Engineer: The target is a DUF2642 domain-containing protein from Saccharibacillus, possibly just one domain of it: MERMGQFNRRRGLRREVLGRLYDSWFELAGEPVILTGDEINGEIERKLAYRYLAEKGLLRMSPVGDGSFEVSITVQGIDRIEMTTGENE

The starting antibody Fv, numbered sequentially along each chain, is: VH: EVQLQESGPSLVKPSQTLSLTCSVTGDSITFLYWNWIRKFPGNKLEYMGYIFEEDYYNYNPSLKSRISITRDTSKNQYYLQLNSVTTEDTATYYCARSGYFKTLYYWGQGTTLTVSS VL: DVLMTQTPLSLPVSLGDQASISCRSSQSLRKFGGKNYLEWYLQKPGQSPKLLIYKASNRASGVPDRFSGSGSGTDFTLKISRVEAEDLGVYYCFQSAHLPLTFGAGTKLELK

A model of the two together, with the target as the first chain:
């Protein structure tokens, strides 16, 4: 039974999404990143990862009227990444 | 800073399984992406695959039935296993770390494997 | 698989020359955040590959400004404004936008 494997893959995908937004936040000096609708909604597991993180308050996302989204990590999301990597800054 | 070091045999026979170890110092392998790449004679590079977590990994489809990448966080090591090798698997093998966008910032020094009967 | 086509495969130069290497991808490399996920690596003789350029145009730490990357979508160029002896080796483009990740065939930069 691959139930634990599925849990780990879903957690990994959420960590990847949040980690990309973490790096983007520092790269863009705190400005949101513009993501396409395909990035957000093009695959069910990825769509659910973004939704989960938003509901947890770890990212914010807002539509921009052309199918794209403004997305940014929250300070709670930043804290989550930095706690799980063991960084003390 | 982060250092990666490949280790394993330099010679294996056809049909055997290649097993390589990447030993990592200067950072934990618990986070980010841990990759294997190989360079064939003639300087062609092939991306082989990565591990991010035990069940979050990706393999080049050309190798998918033969390749396995695993890790041991307690030893700060990750591993390549390649089954049923042929002379076409003769290459220099590199381990490498990448961030969330898969850019290969840190590479090991490489280990040369010859597959010969 | 995304095919990465590098030209030329061999580039003989004299020191002080400008050099230009082309990389074309079979699919657009524009992905997350509108960026182009194309890297350049240099492998000098006896060394491991080293990152030169990431996201098409950003120089990695410690890379001299005589190296510049440009391009977007499917068409990318690496330029070296004045070749030095330490620049000799094999240059690879690499795409990180689509699985499986793929390298170009390499361009050997060599004297003469």
């Amino acid at each position: 039974m691959e139930r634990m494997g599925q849990f780990n893959r879903r957690r990994g995908l959420r960590r990847e999404v949040l980690g990309r937004l973490y790096d983007s936040w520092f790269e863009l000096a705190g400005e949101p990143v513009i993501l396409t609708g395909d990035e957000i909604n093009g695959e069910i597991e990825r769509k659910l990862a973004y939704r989960y993180l938003a509901e947890k308050g770890l990212l914010r996302m807002s539509p921009v009227g052309d199918g794209s989204f403004e997305v940014s990590i929250t300070v709670q999301g930043i804290d989550r990444i930095e706690m799980t990597t063991g960084e003390n800054e | 800073e982060v250092q990666l070091q490949e280790s394993g045999p330099s010679l294996v026979k056809p049909s055997q399984t290649l097993s390589l170890t990447c030993s990592v110092t200067g950072d934990s392998i618990t986070f980010l992406y841990w990759n294997w790449i190989r360079k064939f004679p003639g300087n062609k590079l092939e991306y082989m695959g990565y591990i991010f977590e035990e069940d979050y990994y990706n393999y080049n489809p050309s190798l998918k039935s033969r390749i396995s990448i695993t890790r041991d966080t307690s030893k700060n090591q990750y591993y390549l296993q390649l089954n049923s090798v042929t002379t076409e698997d003769t290459a220099t093998y590199y381990c490498a770390r990448s961030g969330y966008f898969k850019t290969l910032y840190y590479w090991g020094q490489g280990t040369t494997l010859t597959v010969s009967s | 698989d995304v095919l990465m086509t590098q030209t030329p495969l061999s580039l003989p130069v004299s020191l002080g020359d400008q050099a230009s290497i082309s990389c074309r991808s079979s699919q657009s490399l524009r992905k997350f955040g509108g960026k182009n996920y194309l890297e350049w690596y240099l492998q000098k003789p006896g060394q491991s590959p080293k990152l030169l350029i990431y996201k098409a145009s950003n120089r990695a730490s410690g890379v001299p400004d005589r190296f510049s990357g440009s391009g977007s979508g499917t068409d990318f160029t690496l330029k070296i404004s004045r070749v030095e002896a330490e620049d000799l080796g094999v240059y690879y483009c690499f795409q990180s936008a689509h699985l499986p990740l793929t390298f170009g065939a390499g361009t050997k930069l060599e004297l003469k």

Analyst: Every structure and outcome here is computed, and none rests on a binding measurement.

Engineer: What does VL F32W, in CDR-L1, do?

Analyst: It performs about the same in silico, so the parent stays. VL Phe32 packs against the target's Arg20, Val33 and Leu35. Tryptophan keeps those contacts and reaches Leu21 and Glu39, so the larger ring seems to fit without adding an advantage.

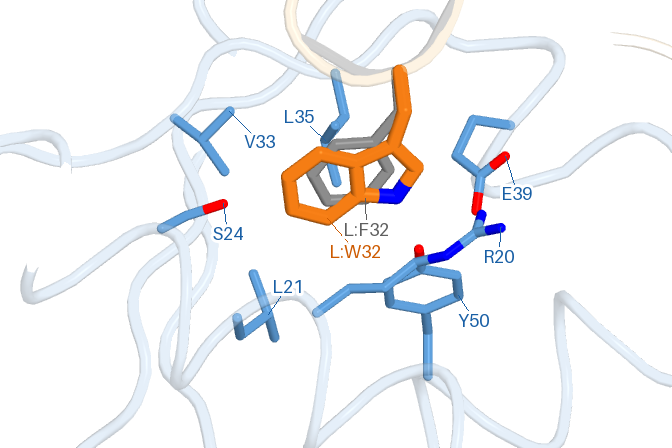
VL F32W is shown near target Arg20, Val33 and Leu35, with the old side chain gray, the new one orange and target residues blue. Each close-up shows one of several predicted models, with close polar atoms joined by dashes; the text goes by what most predictions agree on, which may be fewer bonds.

Engineer: And VL G33S, next door?

Analyst: That is predicted to diminish binding sharply. VL Gly33 just grazes the target strand at Val33, Ile34 and Leu35, and with serine the complex has no reliable pose. There may be no room for a side chain, or the loop may need glycine's backbone freedom.

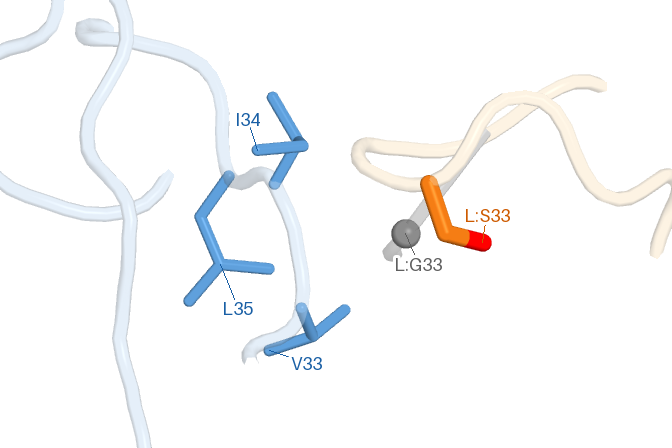
VL G33S is overlaid on the parent's pose beside target Val33, Ile34 and Leu35.

Engineer: How about VH T103V, in CDR-H3?

Analyst: Predicted binding is essentially unchanged, and the parent stays. Neither threonine nor the similarly shaped valine makes steady contact with the target. VL Phe32 picks up target Leu21, to no evident benefit.

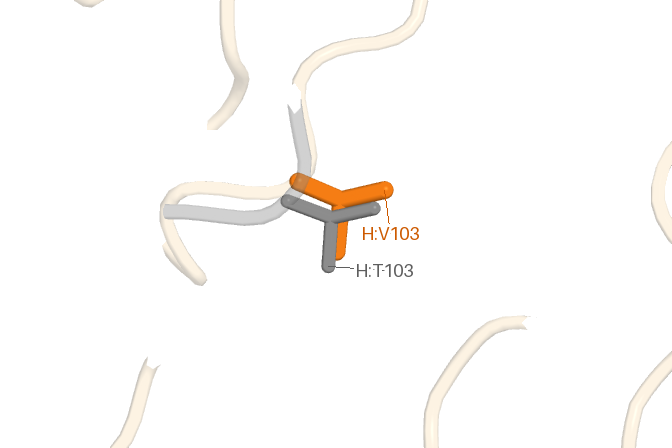
VH T103V is shown with no target residue close enough to draw.

Engineer: What happens with VH F52W, in CDR-H2?

Analyst: The candidate underperforms badly in silico. VH Phe52 lies against the target helix at Gly12 and Arg15, whereas the tryptophan version finds no convincing placement. Glycine lets a neighbor approach the helix closely, and the bigger ring probably overfills that space.

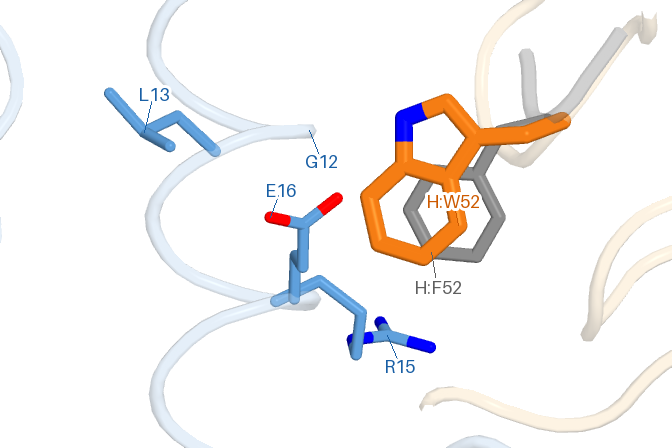
VH F52W is placed on the parent's pose near target Gly12, Arg15 and Glu16.

Engineer: What about VH T30P, in CDR-H1?

Analyst: It outperforms the parent in silico and takes its place. VH Thr30 has no lasting target contact, but proline packs on target Thr85, while VH Phe31 lets go of Thr84 and Thr85. Proline's ring may supply a small nonpolar surface and steady the loop.

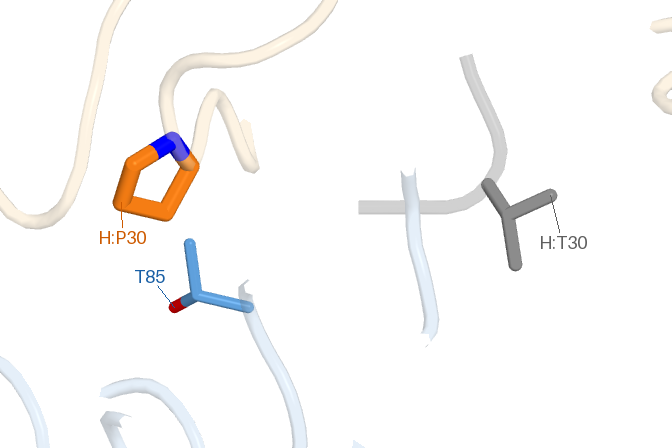
VH T30P is shown by target Thr85, with the old binder laid onto the new pose.

Engineer: Suppose CDR-H2 takes VH D55F and VH Y56Q together.

Analyst: The pair is predicted to diminish binding greatly. In the current parent, VH Asp55 touches target Gly5 and hydrogen-bonds to Asn8, and VH Tyr56 packs on Arg9. The candidate has no dependable pose. It gives up both a hydrogen-bonding carboxylate and the ring against Arg9, so I can't assign the loss to either change.

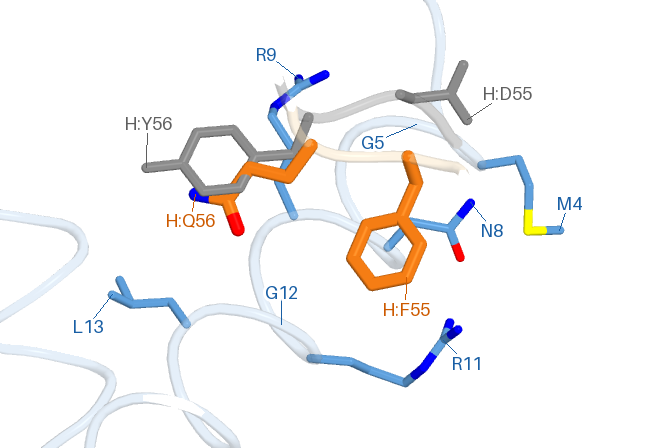
VH D55F and Y56Q are overlaid on the parent's pose near target Gly5, Asn8 and Arg9.

Engineer: How does VH F101D, in CDR-H3, fare?

Analyst: It underperforms by a wide margin in silico. VH Phe101 packs against target Arg20, and with aspartate the docking becomes uncertain. An acid could in principle pair with arginine, but this site seems to prefer a flat ring, and nearby target Asp23 may repel the charge.

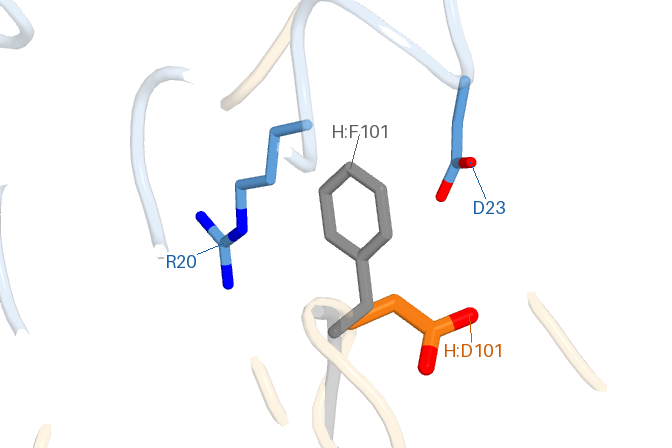
VH F101D is shown with target Arg20 and Asp23.

Engineer: And VH D55A by itself?

Analyst: Predicted binding diminishes steeply. Alanine still touches target Asn8, but the hydrogen bond and the Gly5 contact disappear. VH Tyr100 gains packing on target Glu16 without making up the difference, which suggests that the polar link to Asn8 matters.

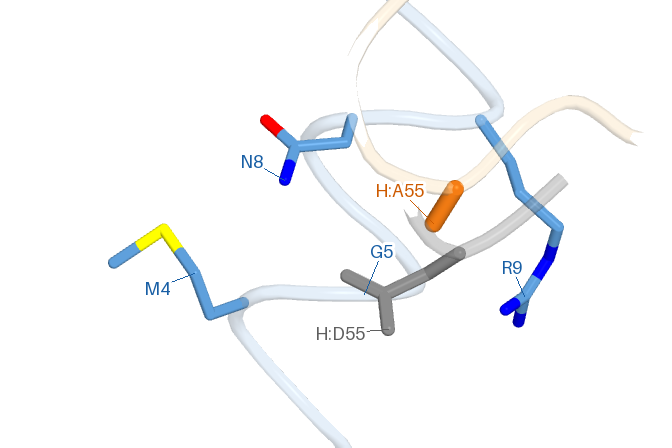
VH D55A is shown beside target Gly5 and Asn8.

Engineer: What does VL G33N give?

Analyst: It heavily underperforms the parent in silico. Glycine's light touch on target Val33, Ile34 and Leu35 gives way to an unsettled complex. Asparagine can often adopt glycine-like backbone angles, so this result, together with serine's, leans toward crowding as the cause.

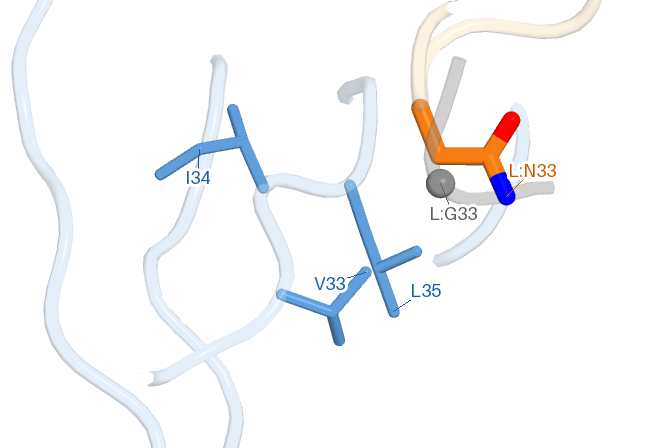
VL G33N is placed on the parent's pose beside target Val33, Ile34 and Leu35.

Engineer: How about VH Y56E?

Analyst: This change is predicted to diminish binding severely. VH Tyr56 rests against target Arg9, and no trustworthy pose emerges with glutamate. As at VH position 101, an opposite charge appears to be a poor substitute for an aromatic ring beside arginine.

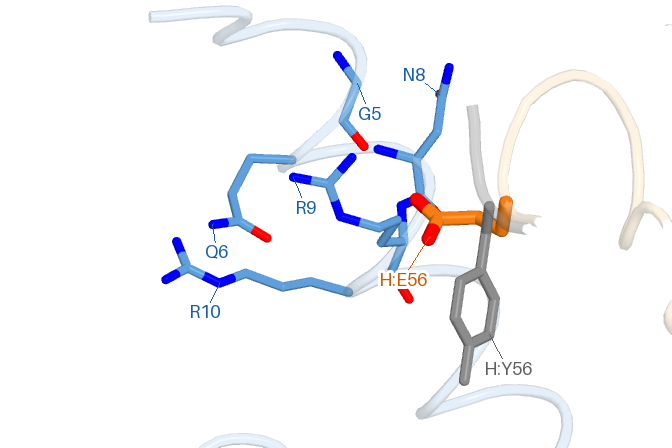
VH Y56E is overlaid on the parent's pose near target Asn8, Arg9 and Arg10.

Engineer: What if VH S28G, in CDR-H1, comes with VL G33R?

Analyst: Together they underperform drastically in silico. VH Ser28 only brushes target Thr85 and Glu89, VL Gly33 skims the strand, and the candidate cannot be placed with confidence. Arginine is the likelier cause, given serine and asparagine at that position, but the VH change is not tested alone.

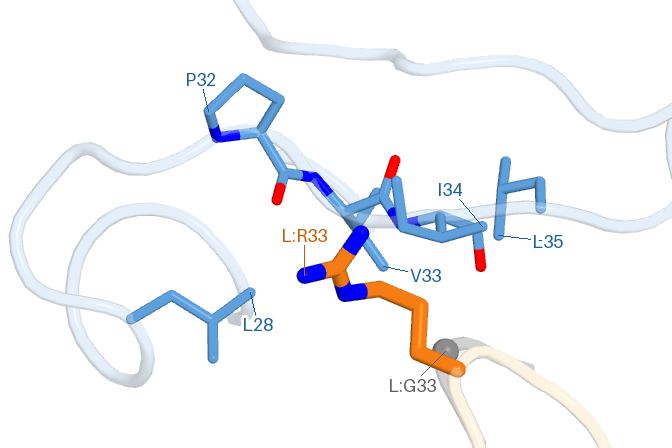
VL G33R is laid onto the parent's pose near target Val33, Ile34 and Leu35.

Engineer: And VL K35F, in CDR-L1?

Analyst: It comes out level in silico, so the parent is kept. VL Lys35 forms a salt bridge with target Glu27, while phenylalanine makes only glancing contact with Glu27 and Leu28. That particular bridge looks dispensable.

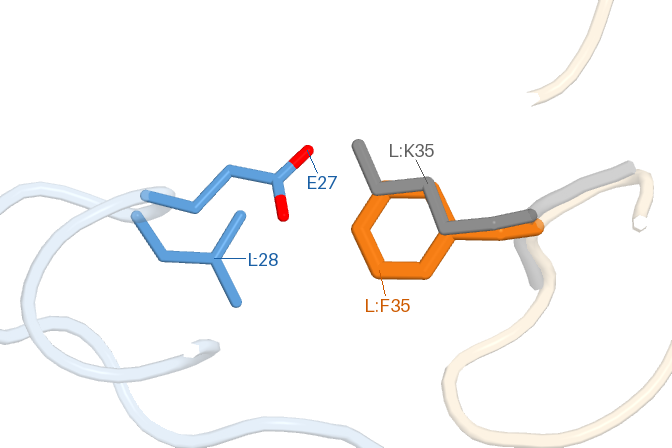
VL K35F is shown with target Glu27 and Leu28.

Engineer: What about VH Y33M in CDR-H1 with VH E53D in CDR-H2?

Analyst: The combination is predicted to diminish binding a great deal. VH Tyr33 hydrogen-bonds to target Glu16, and VH Glu53 packs on Gly12 and forms a salt bridge with Arg15. No clear binding mode survives. Methionine removes the ring and aspartate shortens the acid's reach, and either or both could be responsible.

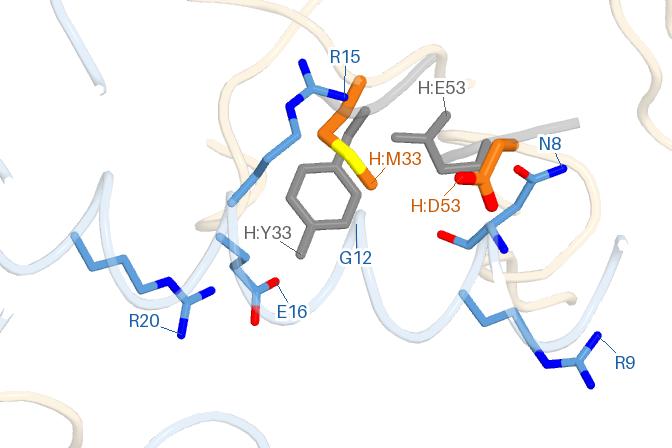
VH Y33M and E53D are overlaid on the parent's pose near target Gly12, Arg15 and Glu16.

Engineer: How does VH F101W compare?

Analyst: It underperforms markedly in silico. Phenylalanine's packing on target Arg20 is replaced by an ill-defined pose. Since aspartate also does poorly here, the site seems to need both a nonpolar ring and a limited size.

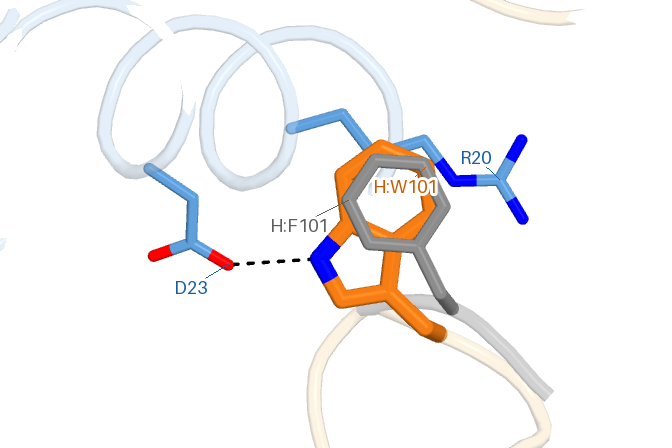
VH F101W is shown with target Arg20 and Asp23.

Engineer: What comes of VH F31R with VH F52L?

Analyst: The pair is predicted to boost binding, and this candidate becomes the parent. VH Phe31 has no steady contact by this point, whereas arginine packs on target Arg15. Leucine also touches Arg15, where VH Phe52 was packing on Gly12, and VH Tyr100 gains Arg15 and Glu16. Added packing along the helix may outweigh the repulsion between the arginines, though neither change can take the credit alone.

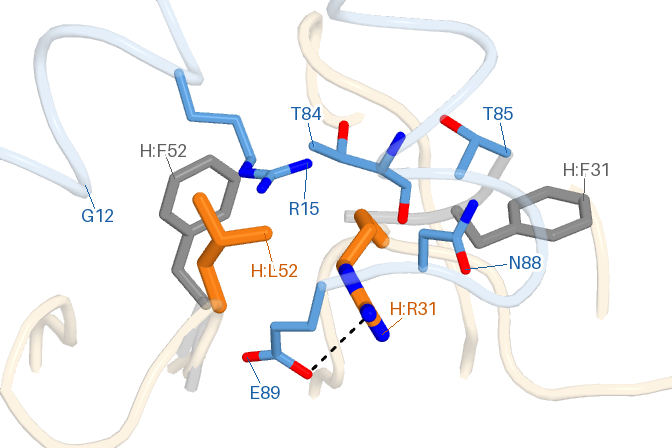
VH F31R and F52L are shown near target Gly12, Arg15 and Thr85, with the old binder laid onto the new pose.

Engineer: And VH Y33F?

Analyst: This candidate outperforms its parent in silico, and the change is kept. Removing the hydroxyl trades the hydrogen bond to target Glu16 for packing on the same residue, and VH Arg31 gains a backbone hydrogen bond to target Arg15. The ring therefore seems more useful than the hydroxyl, perhaps because the loop settles better without it.

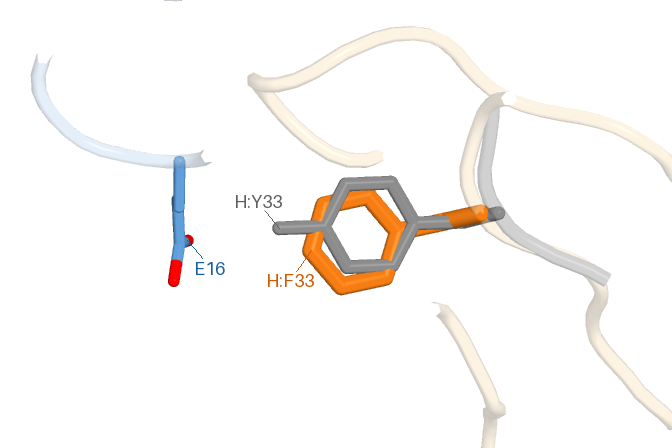
VH Y33F is shown with target Glu16.

Engineer: Which design is best overall?

Analyst: That last candidate, carrying VH T30P, F31R, Y33F and F52L with VL unchanged. It far outperforms the starting design in silico, and its predicted interface is confident. Its sequence is: VH: EVQLQESGPSLVKPSQTLSLTCSVTGDSIPRLFWNWIRKFPGNKLEYMGYILEEDYYNYNPSLKSRISITRDTSKNQYYLQLNSVTTEDTATYYCARSGYFKTLYYWGQGTTLTVSS VL: DVLMTQTPLSLPVSLGDQASISCRSSQSLRKFGGKNYLEWYLQKPGQSPKLLIYKASNRASGVPDRFSGSGSGTDFTLKISRVEAEDLGVYYCFQSAHLPLTFGAGTKLELK

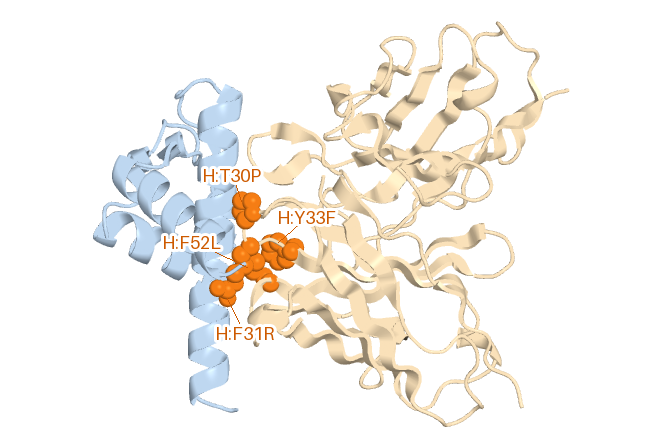
The whole final complex is shown with the target pale blue, the binder pale orange and the side chains that differ from the start as orange spheres.

Engineer: So what does this target want from a binder?

Analyst: The predictions favor close packing along the target helix that runs through Asn8 to Arg20, supported by polar links. VH Asp55 hydrogen-bonds to Asn8, and VH Tyr56 covers Arg9, Gly12 and Leu13 while hydrogen-bonding to Glu16. Phenylalanine is favored at VH 33 against Glu16 and at VH 101 against Arg20. VH Arg31 at Arg15 and VH Leu52 at Gly12 are favored as a pair, and proline suits VH 30 beside Thr85.

VH Tyr100 packs on Gly19 and Arg20, and VH Lys102 and VL Lys55 form salt bridges with Glu16 and Glu27, respectively, though no candidate tests those positions. VL 32 accepts either phenylalanine or tryptophan on the patch around Leu35, and VL 35 and VH 103 tolerate the substitutions tried.

The predictions disfavor replacing VL Gly33, putting tryptophan at VH 52 or 101, removing the carboxylate at VH 55, and exchanging the rings at VH 56 or 101 for acids, even though target arginines lie beside them.